Client: An isoleucine on one of the target's strands offers a binder both a greasy side chain and a backbone open to hydrogen bonding. It belongs to molybdenum cofactor guanylyltransferase from Butyrivibrio, or possibly one domain of it.

The target sequence is: MKFSGIVLAGGKSSRMKTDKAGLLLNGKTLLEIQVEKLTTLGCDDVIVSGKVLPADNILISSDSQQPVDADQTATIHPVSDIIPDLGPMGGLYSCFPECNHSCAIVMSVDVPLLSKETLQQLLNAHFDKNPDATILSYCGRPEPLIGVYNTAHSALCKELIDNKKLAIRALLERLDCQYYDFHGDPNELQNCNSPEDYAQIKHVLSLDANIQITG

The starting minibinder, of 91 residues, is: MRRRRLKVKNLLFINRLLSKLDRDAQIEFAEFYLSNGGDLLAGGPGAYLPFGVTEEERAEYAAMSDANRAQVRAVMRRILRRLLAEARAAQ

Here is the predicted structure of the unmutated complex.
């Protein structure tokens, strides 16, 4: 089954403020880590919300008529928000029309330890029940920016924006949502929003990189 | 009309190189890159070390196919020209 991937890279990081895009975990940026999960799962269509490169709008003019996947690699399309400064709702509004497929994994760069296996479970649950969205839930709390969304909701995003309802919960209240209860390793949900978070994530990765029998 | 899309590995490579630099360093990189042939290989080994481009990253680029290097050059030139234009407009 085919799906797009939306990576939210423009999220607020008030405690880390700068340099988040340049942070490296095992030699990779947070964006690389998240995009590689998607391509490993078989995603051929990646959309990035937020500033990926130092200038606005990447419009690539190709002299070649070759198909996008001529060398059998996934493609990526950075998307600037149509209406700036609207948080994740603005990102989804701008990204949904750019998706090639009828559903998309949505995740932020802020959860670099989120596993491919958890994403696959969300996809399986989404395709099994065919809801409007399948959203990760942990200890009874939804994680709206870890889920699978059908991509036909840009008009609803616009309506909510026009009515100043910018919280993603407002979108979820209008959708037929399946909440997928997460029972995996809580470290997968560790956010990378402060220098302390970054240090903790590096510590977790050092334990996983050693041949250490802890699970 | 659908925009043409970038290959994942090419955009991620560019993102990694430029995201390590603050704004002033990105402007300096742009000036050097565009005046020095618009290609990471044009300056020889070590030419981009002052901008944090490691020998491993240079080798990664050199090992790309001709088509991938062409896309990287085209995107780099376009983005860095735009960065310089934006920087001048802000003065």

Consultant: That is the target's Ile76. The binder's opening loop runs beside it, its first helix lies against the neighbouring surface, and its fourth helix meets the target loop from Leu53 to Ile60. Every structure and outcome here is computed rather than measured, with effects on binding read from how the modelled interfaces score.

Client: The first step is Arg5Gln, in the binder's opening loop. What happens?

Consultant: Predicted affinity falls sharply, and the complex can no longer be modelled reliably. Arg5 forms a salt bridge with the target's Asp45, lies against Thr75 and His77, and hydrogen-bonds to the Glu98 backbone. Glutamine is shorter and neutral, so it probably suits this acidic corner poorly. Arg5 stays.

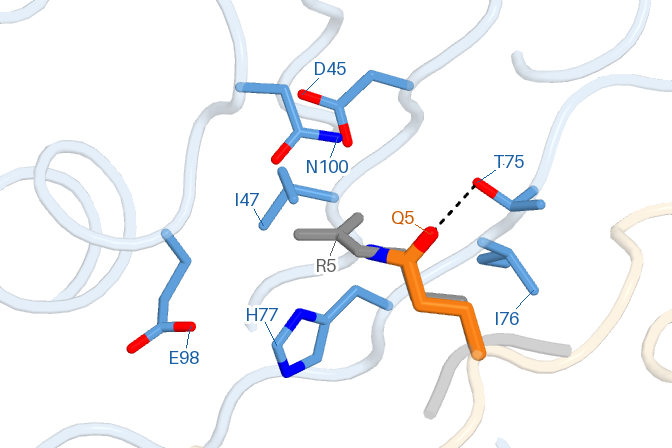
Arg5Gln near the target's Asp45, His77 and Glu98, with the old side chain gray, the new one orange and target residues blue. Throughout, dashed lines are the polar contacts of just the one model drawn; the text counts only contacts that most of the models share.

Client: And Leu6Arg, next door?

Consultant: It is far inferior by the score, again without a trustworthy placement. Leu6 makes a backbone-to-backbone hydrogen bond with the target's Ile76. Arginine could make that too, so the likelier trouble is a charge close to the target's hydrophobic Ile58 and Ile60. The edit is dropped.

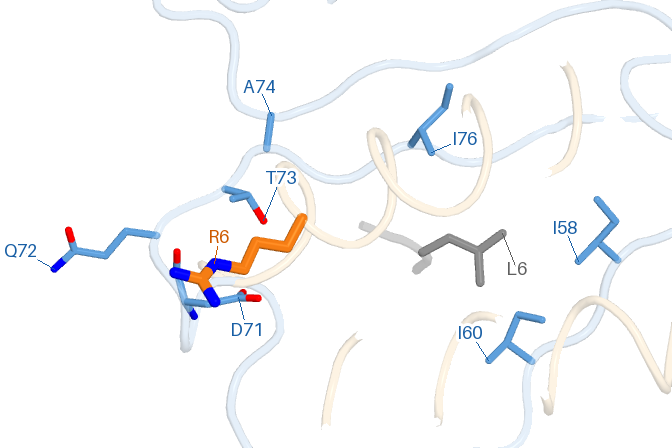
Leu6Arg laid onto the earlier design's pose, near the target's Ile58, Ile60 and Ile76.

Client: What about Glu86Leu, in the fourth helix?

Consultant: Predicted affinity drops steeply, and the binder's position becomes uncertain. Glu86 sits near the target's Asp56, so removing its charge might be expected to relieve repulsion. The contacts do not explain the loss, and the starting sequence remains the working design.

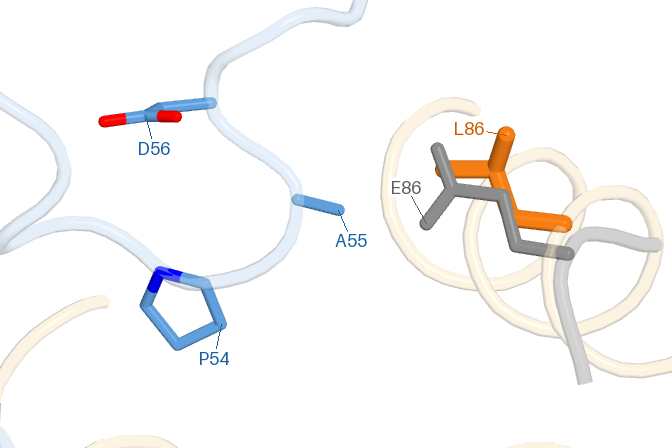
Glu86Leu beside the target's Pro54, Ala55 and Asp56.

Client: How does Asn15His fare, in the first helix?

Consultant: It is superior by the score and enters the working design. Asn15 hydrogen-bonds to the target's Thr29 and the Val52 backbone. Histidine keeps those bonds and also rests against Thr29, Leu31 and Val52. Its ring apparently adds packing while still serving the polar partners. Elsewhere, the binder's Arg4 loses its bond to the target's Ser64 backbone, and Arg16 loses touch with Thr29.

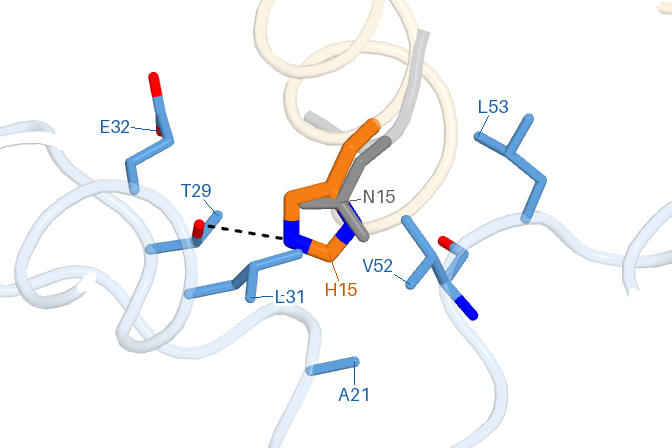
Asn15His among the target's Thr29, Leu31 and Val52.

Client: What does Leu11Phe + Arg82Glu do?

Consultant: Predicted affinity rises, and both edits are carried forward. In the first helix, Phe11 meets the same target residues as leucine: Val52, Leu53, Ile76 and Pro78. In the fourth, Glu82 lies against the target's Ala55, as arginine does. The binder's Leu6 gains contact with Ile60, while its Ile14 leaves Leu53. The aromatic ring may fill the hydrophobic hollow more fully, but this step cannot divide the credit.

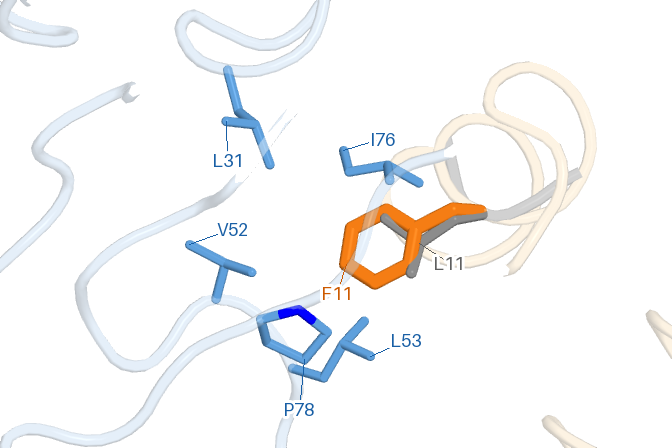
Leu11Phe beside the target's Val52, Leu53, Ile76 and Pro78.

Client: And Arg78Glu, also in the fourth helix?

Consultant: The score is essentially unchanged, so Arg78 stays. Either side chain leans on the target's Ile58, and glutamate adds a hydrogen bond to the Leu59 backbone. Other contacts come and go: the binder's Asn68 bonds to the target's Asp69, while His15 loses its bond to Val52. The sign of the charge here seems to matter little.

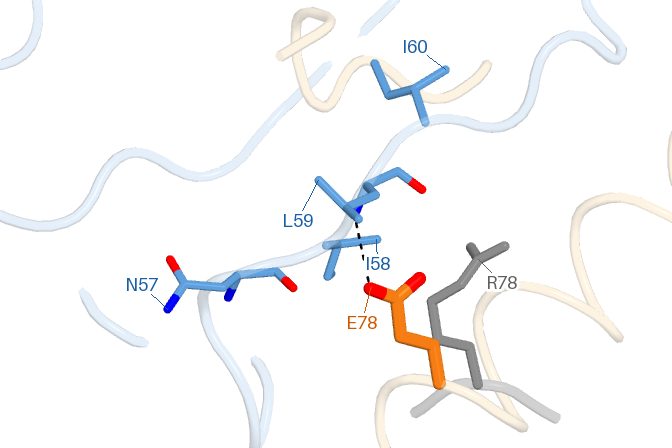
Arg78Glu along the target's Asn57, Ile58, Leu59 and Ile60.

Client: What comes of Val53Ile, in a binder loop?

Consultant: Predicted affinity holds level. Neither side chain makes lasting contact with the target, so the extra carbon has little to act on. The working design keeps valine.

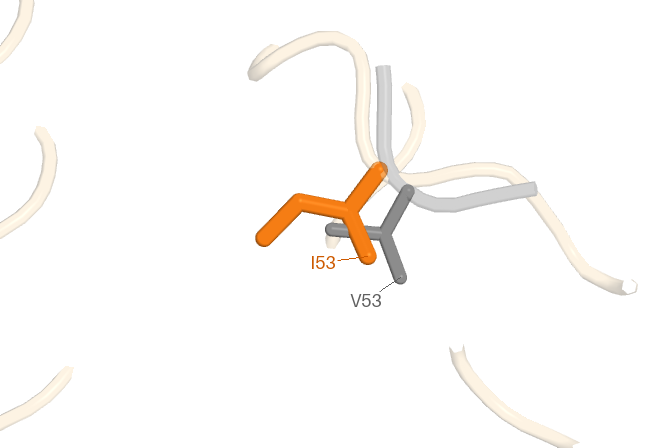
Val53Ile, with no target residue close enough to be drawn.

Client: How about Phe11Met?

Consultant: That is inferior by the score, and Phe11 stays. Methionine still touches the target's Val52, Leu53 and Ile76 but misses Pro78. Being hydrophobic is apparently not enough: a slender, flexible chain probably covers this hollow less well than a broad ring.

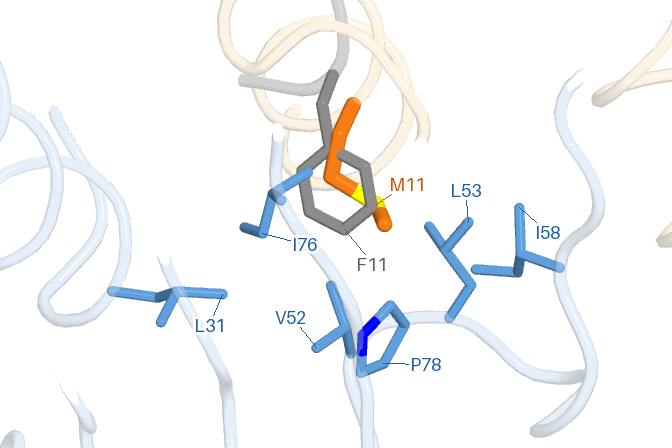
Phe11Met among the target's Val52, Leu53, Ile76 and Pro78.

Client: What about Phe11Val + Arg16Met, both in the first helix?

Consultant: Predicted affinity falls, and neither is kept. Of the target residues lining the hollow, Val11 reaches only Ile76. Met16 touches the target's Leu24 and Glu32 but gives up arginine's salt bridge to Glu32. A new salt bridge from the binder's Lys7 to the target's Asp69 does not make up the difference. Either edit could be responsible, though an underfilled hollow fits the Phe11Met result.

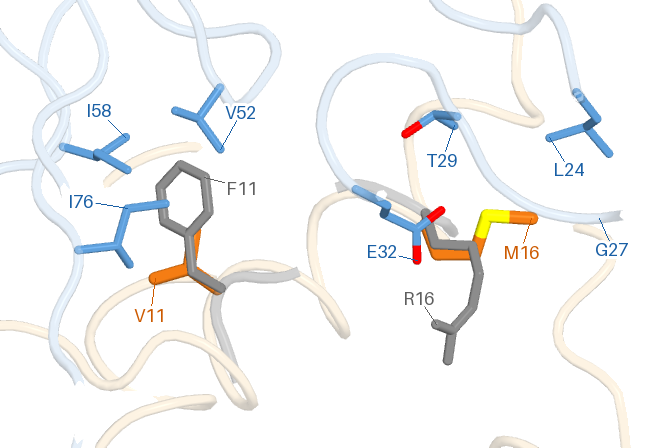
Phe11Val + Arg16Met, with the target's Leu24, Glu32, Val52 and Ile76.

Client: And Leu6Met, back in the opening loop?

Consultant: The variant is superior by the score and becomes the working design. The backbone bond to the target's Ile76 persists, while the side chain trades Ile60 for Ile58. The fourth helix also gains contacts: Gln71 with the target's Ile60, Val75 with Ile58, and Ile79 with Ala55. His15 loses its bond to the Val52 backbone. Methionine is flexible and, unlike arginine, uncharged, which may let loop and helix settle together around these isoleucines.

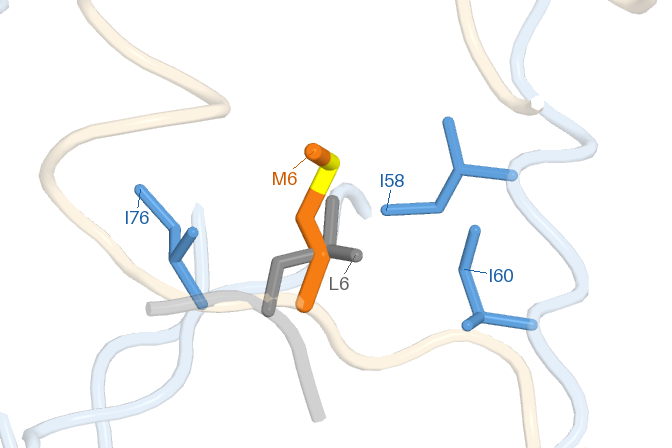
Leu6Met next to the target's Ile58, Ile60 and Ile76.

Client: What does the binder's Arg58Glu do, in the third helix?

Consultant: It makes no appreciable difference to the score. Both side chains stay clear of the target, which presumably explains why reversing the charge goes unnoticed. It is not adopted.

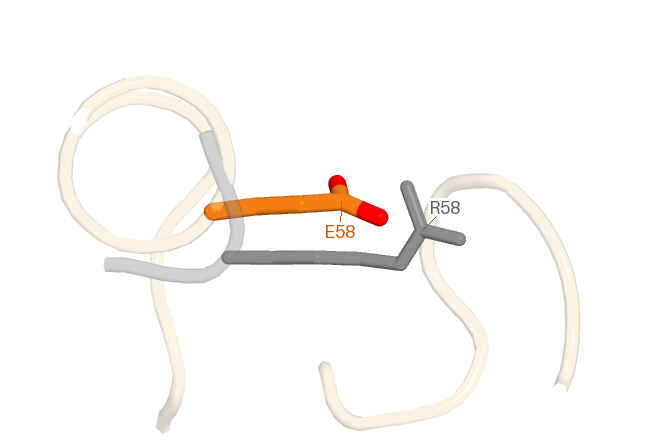
Arg58Glu, with no target residue near enough to show.

Client: And Met1Arg, at the binder's tip?

Consultant: Predicted affinity stays about where it is. Met1 has no consistent partner, and arginine only grazes the target's Ser62. Elsewhere, the binder's Arg23 comes near the target's similarly charged Lys51, and Val75 leaves Ile60. The tip seems peripheral, and Met1 remains.

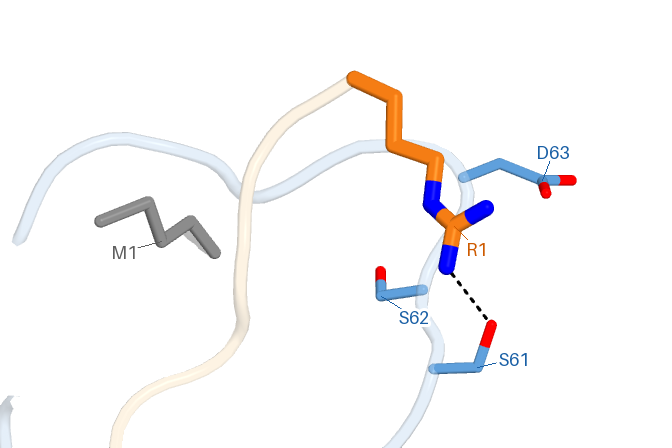
Met1Arg near the target's Ser61, Ser62 and Asp63, with the old binder laid onto the new pose.

Client: How does Val8Leu turn out, in the first helix?

Consultant: It is markedly inferior by the score, so Val8 stays. Valine nestles against the target's Thr39, Ala74, Thr75 and Ile76, with a backbone hydrogen bond to Ala74. Leucine keeps all that and also reaches Val35 and Val46, but the fourth-helix contacts that arrive with Met6 disappear. The larger side chain may prop the binder away from the target, so touching more residues locally need not mean a better fit.

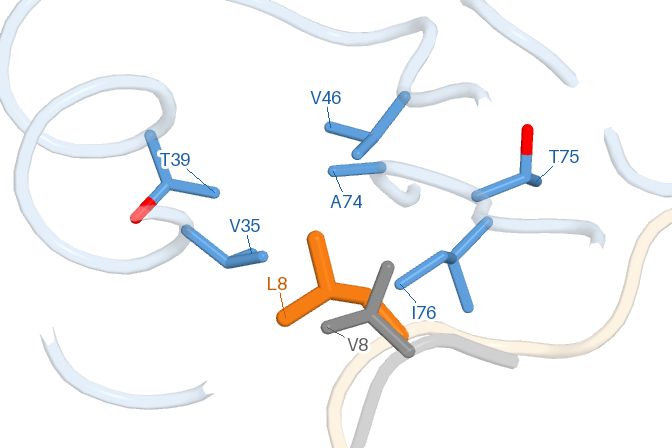
Val8Leu among the target's Val35, Thr39, Val46, Ala74 and Ile76.

Client: What about Val8Pro + Ser19Asp, in the same helix?

Consultant: Predicted affinity falls, and both are set aside. Pro8 loses the target's Thr39 and, lacking an amide hydrogen, cannot donate a backbone bond to Ala74. Ser19 rests against the target's Gly22, whereas Asp19 only brushes Lys17. The binder's His15 also loses its bond to Thr29, and Arg5 its bond to Asn100. The missing backbone bond is a plausible cause, but the edits are not separated.

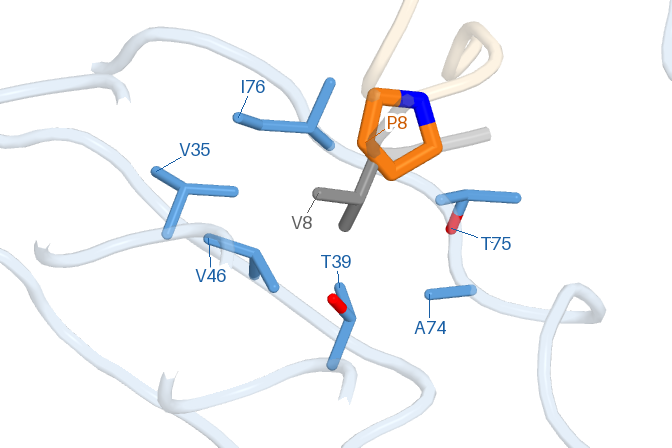
Val8Pro beside the target's Thr39, Ala74, Thr75 and Ile76.

Client: And Ala67Asp, in the fourth helix?

Consultant: The score hardly moves. Neither residue holds on to the target, and although the binder's Gln71 slips off the target's Ile60, that appears to cost little. The working design keeps Ala67.

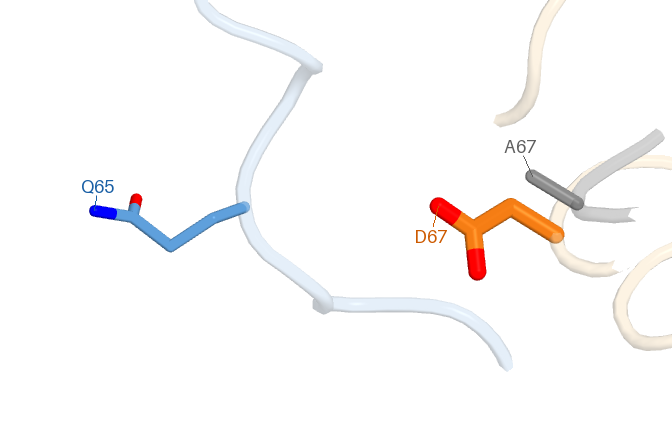
Ala67Asp near the target's Gln65.

Client: What happens with Leu12Arg + Ala74Gly, in the first and fourth helices?

Consultant: Predicted affinity falls a long way, and neither is carried forward. Leu12 sits against the target's Leu31, Glu32 and Val35. Arginine abandons that patch for a salt bridge with Glu36, and the binder shifts position. The binder's Ala74 only skims the target's Ile60, and glycine loses even that, while Gln71 and Val75 also come off the target loop. Lost hydrophobic packing could be to blame, as could glycine loosening the helix.

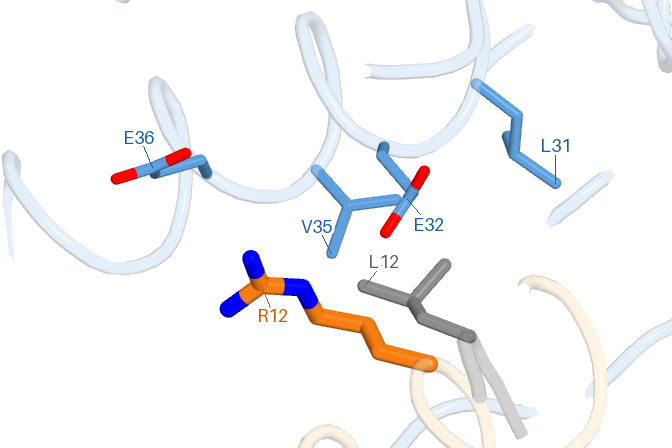
Leu12Arg beside the target's Leu31, Glu32, Val35 and Glu36.

Client: How about Met1Ile + Arg5Lys?

Consultant: The pair is on a par by the score, and the working design is unchanged. Ile1, like methionine, finds no lasting partner. Lys5 keeps the contacts with the target's Thr75 and His77 and the hydrogen bond to Asn100, but loses the Asp45 salt bridge and the bonds to His77 and the Glu98 backbone. Taken with Arg5Gln, this suggests that a long, positive side chain matters more than that particular salt bridge.

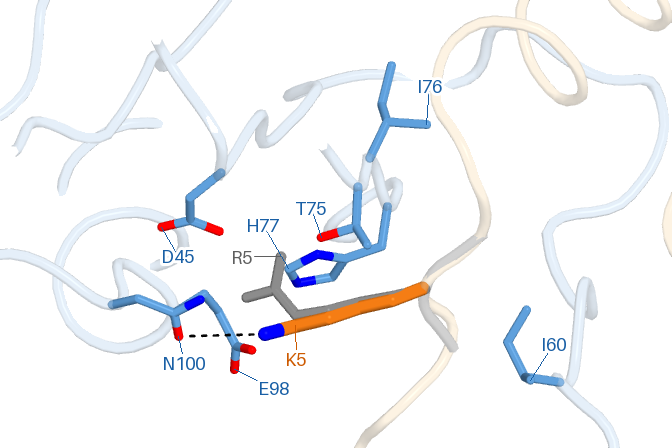
Arg5Lys among the target's Asp45, Thr75, His77, Glu98 and Asn100.

Client: Which design comes out best overall?

Consultant: The one carrying Leu6Met + Leu11Phe + Asn15His + Arg82Glu. It is far superior to the start by the score, and its interface is predicted with confidence.

Its sequence is: MRRRRMKVKNFLFIHRLLSKLDRDAQIEFAEFYLSNGGDLLAGGPGAYLPFGVTEEERAEYAAMSDANRAQVRAVMRRILRELLAEARAAQ

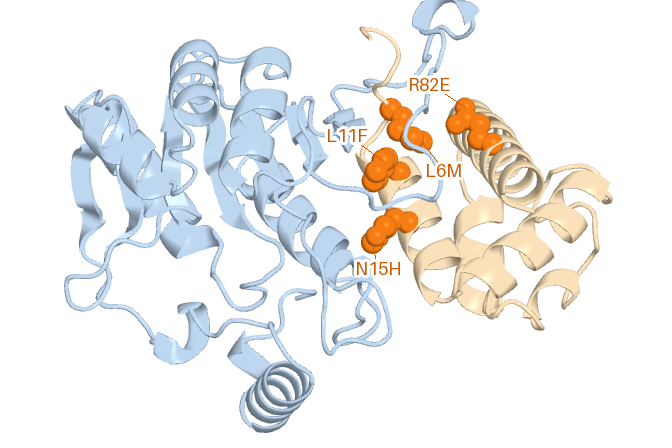
The final complex, with the target pale blue, the binder pale orange and the side chains that differ from the start as orange spheres.

Client: So what does this target want from a binder?

Consultant: The predictions favor an interface carried by the opening loop and first helix, with backbone bonds from binder positions 6 and 8 to the target's Ile76 and Ala74. Position 5 suits a long, positive side chain near the target's His77 and Asp45. Position 6 suits flexible, nonpolar methionine beside Ile58, and position 8 a compact valine. Position 11 does best with phenylalanine in the hollow formed by Val52, Leu53, Ile76 and Pro78, and position 15 with histidine, which both packs and hydrogen-bonds at Thr29.

On weaker evidence from paired edits, they favor keeping the binder's Leu12 against the target's Leu31 and Val35, and Arg16 opposite Glu32. The fourth helix adds support along the target's Pro54 to Ile60, while binder positions 1, 53, 58, 67 and 78 tolerate the changes tried.

They argue against glutamine at 5, arginine at 6, extra bulk and probably proline at 8, a slimmer side chain at 11 and, for reasons the contacts leave open, leucine at 86.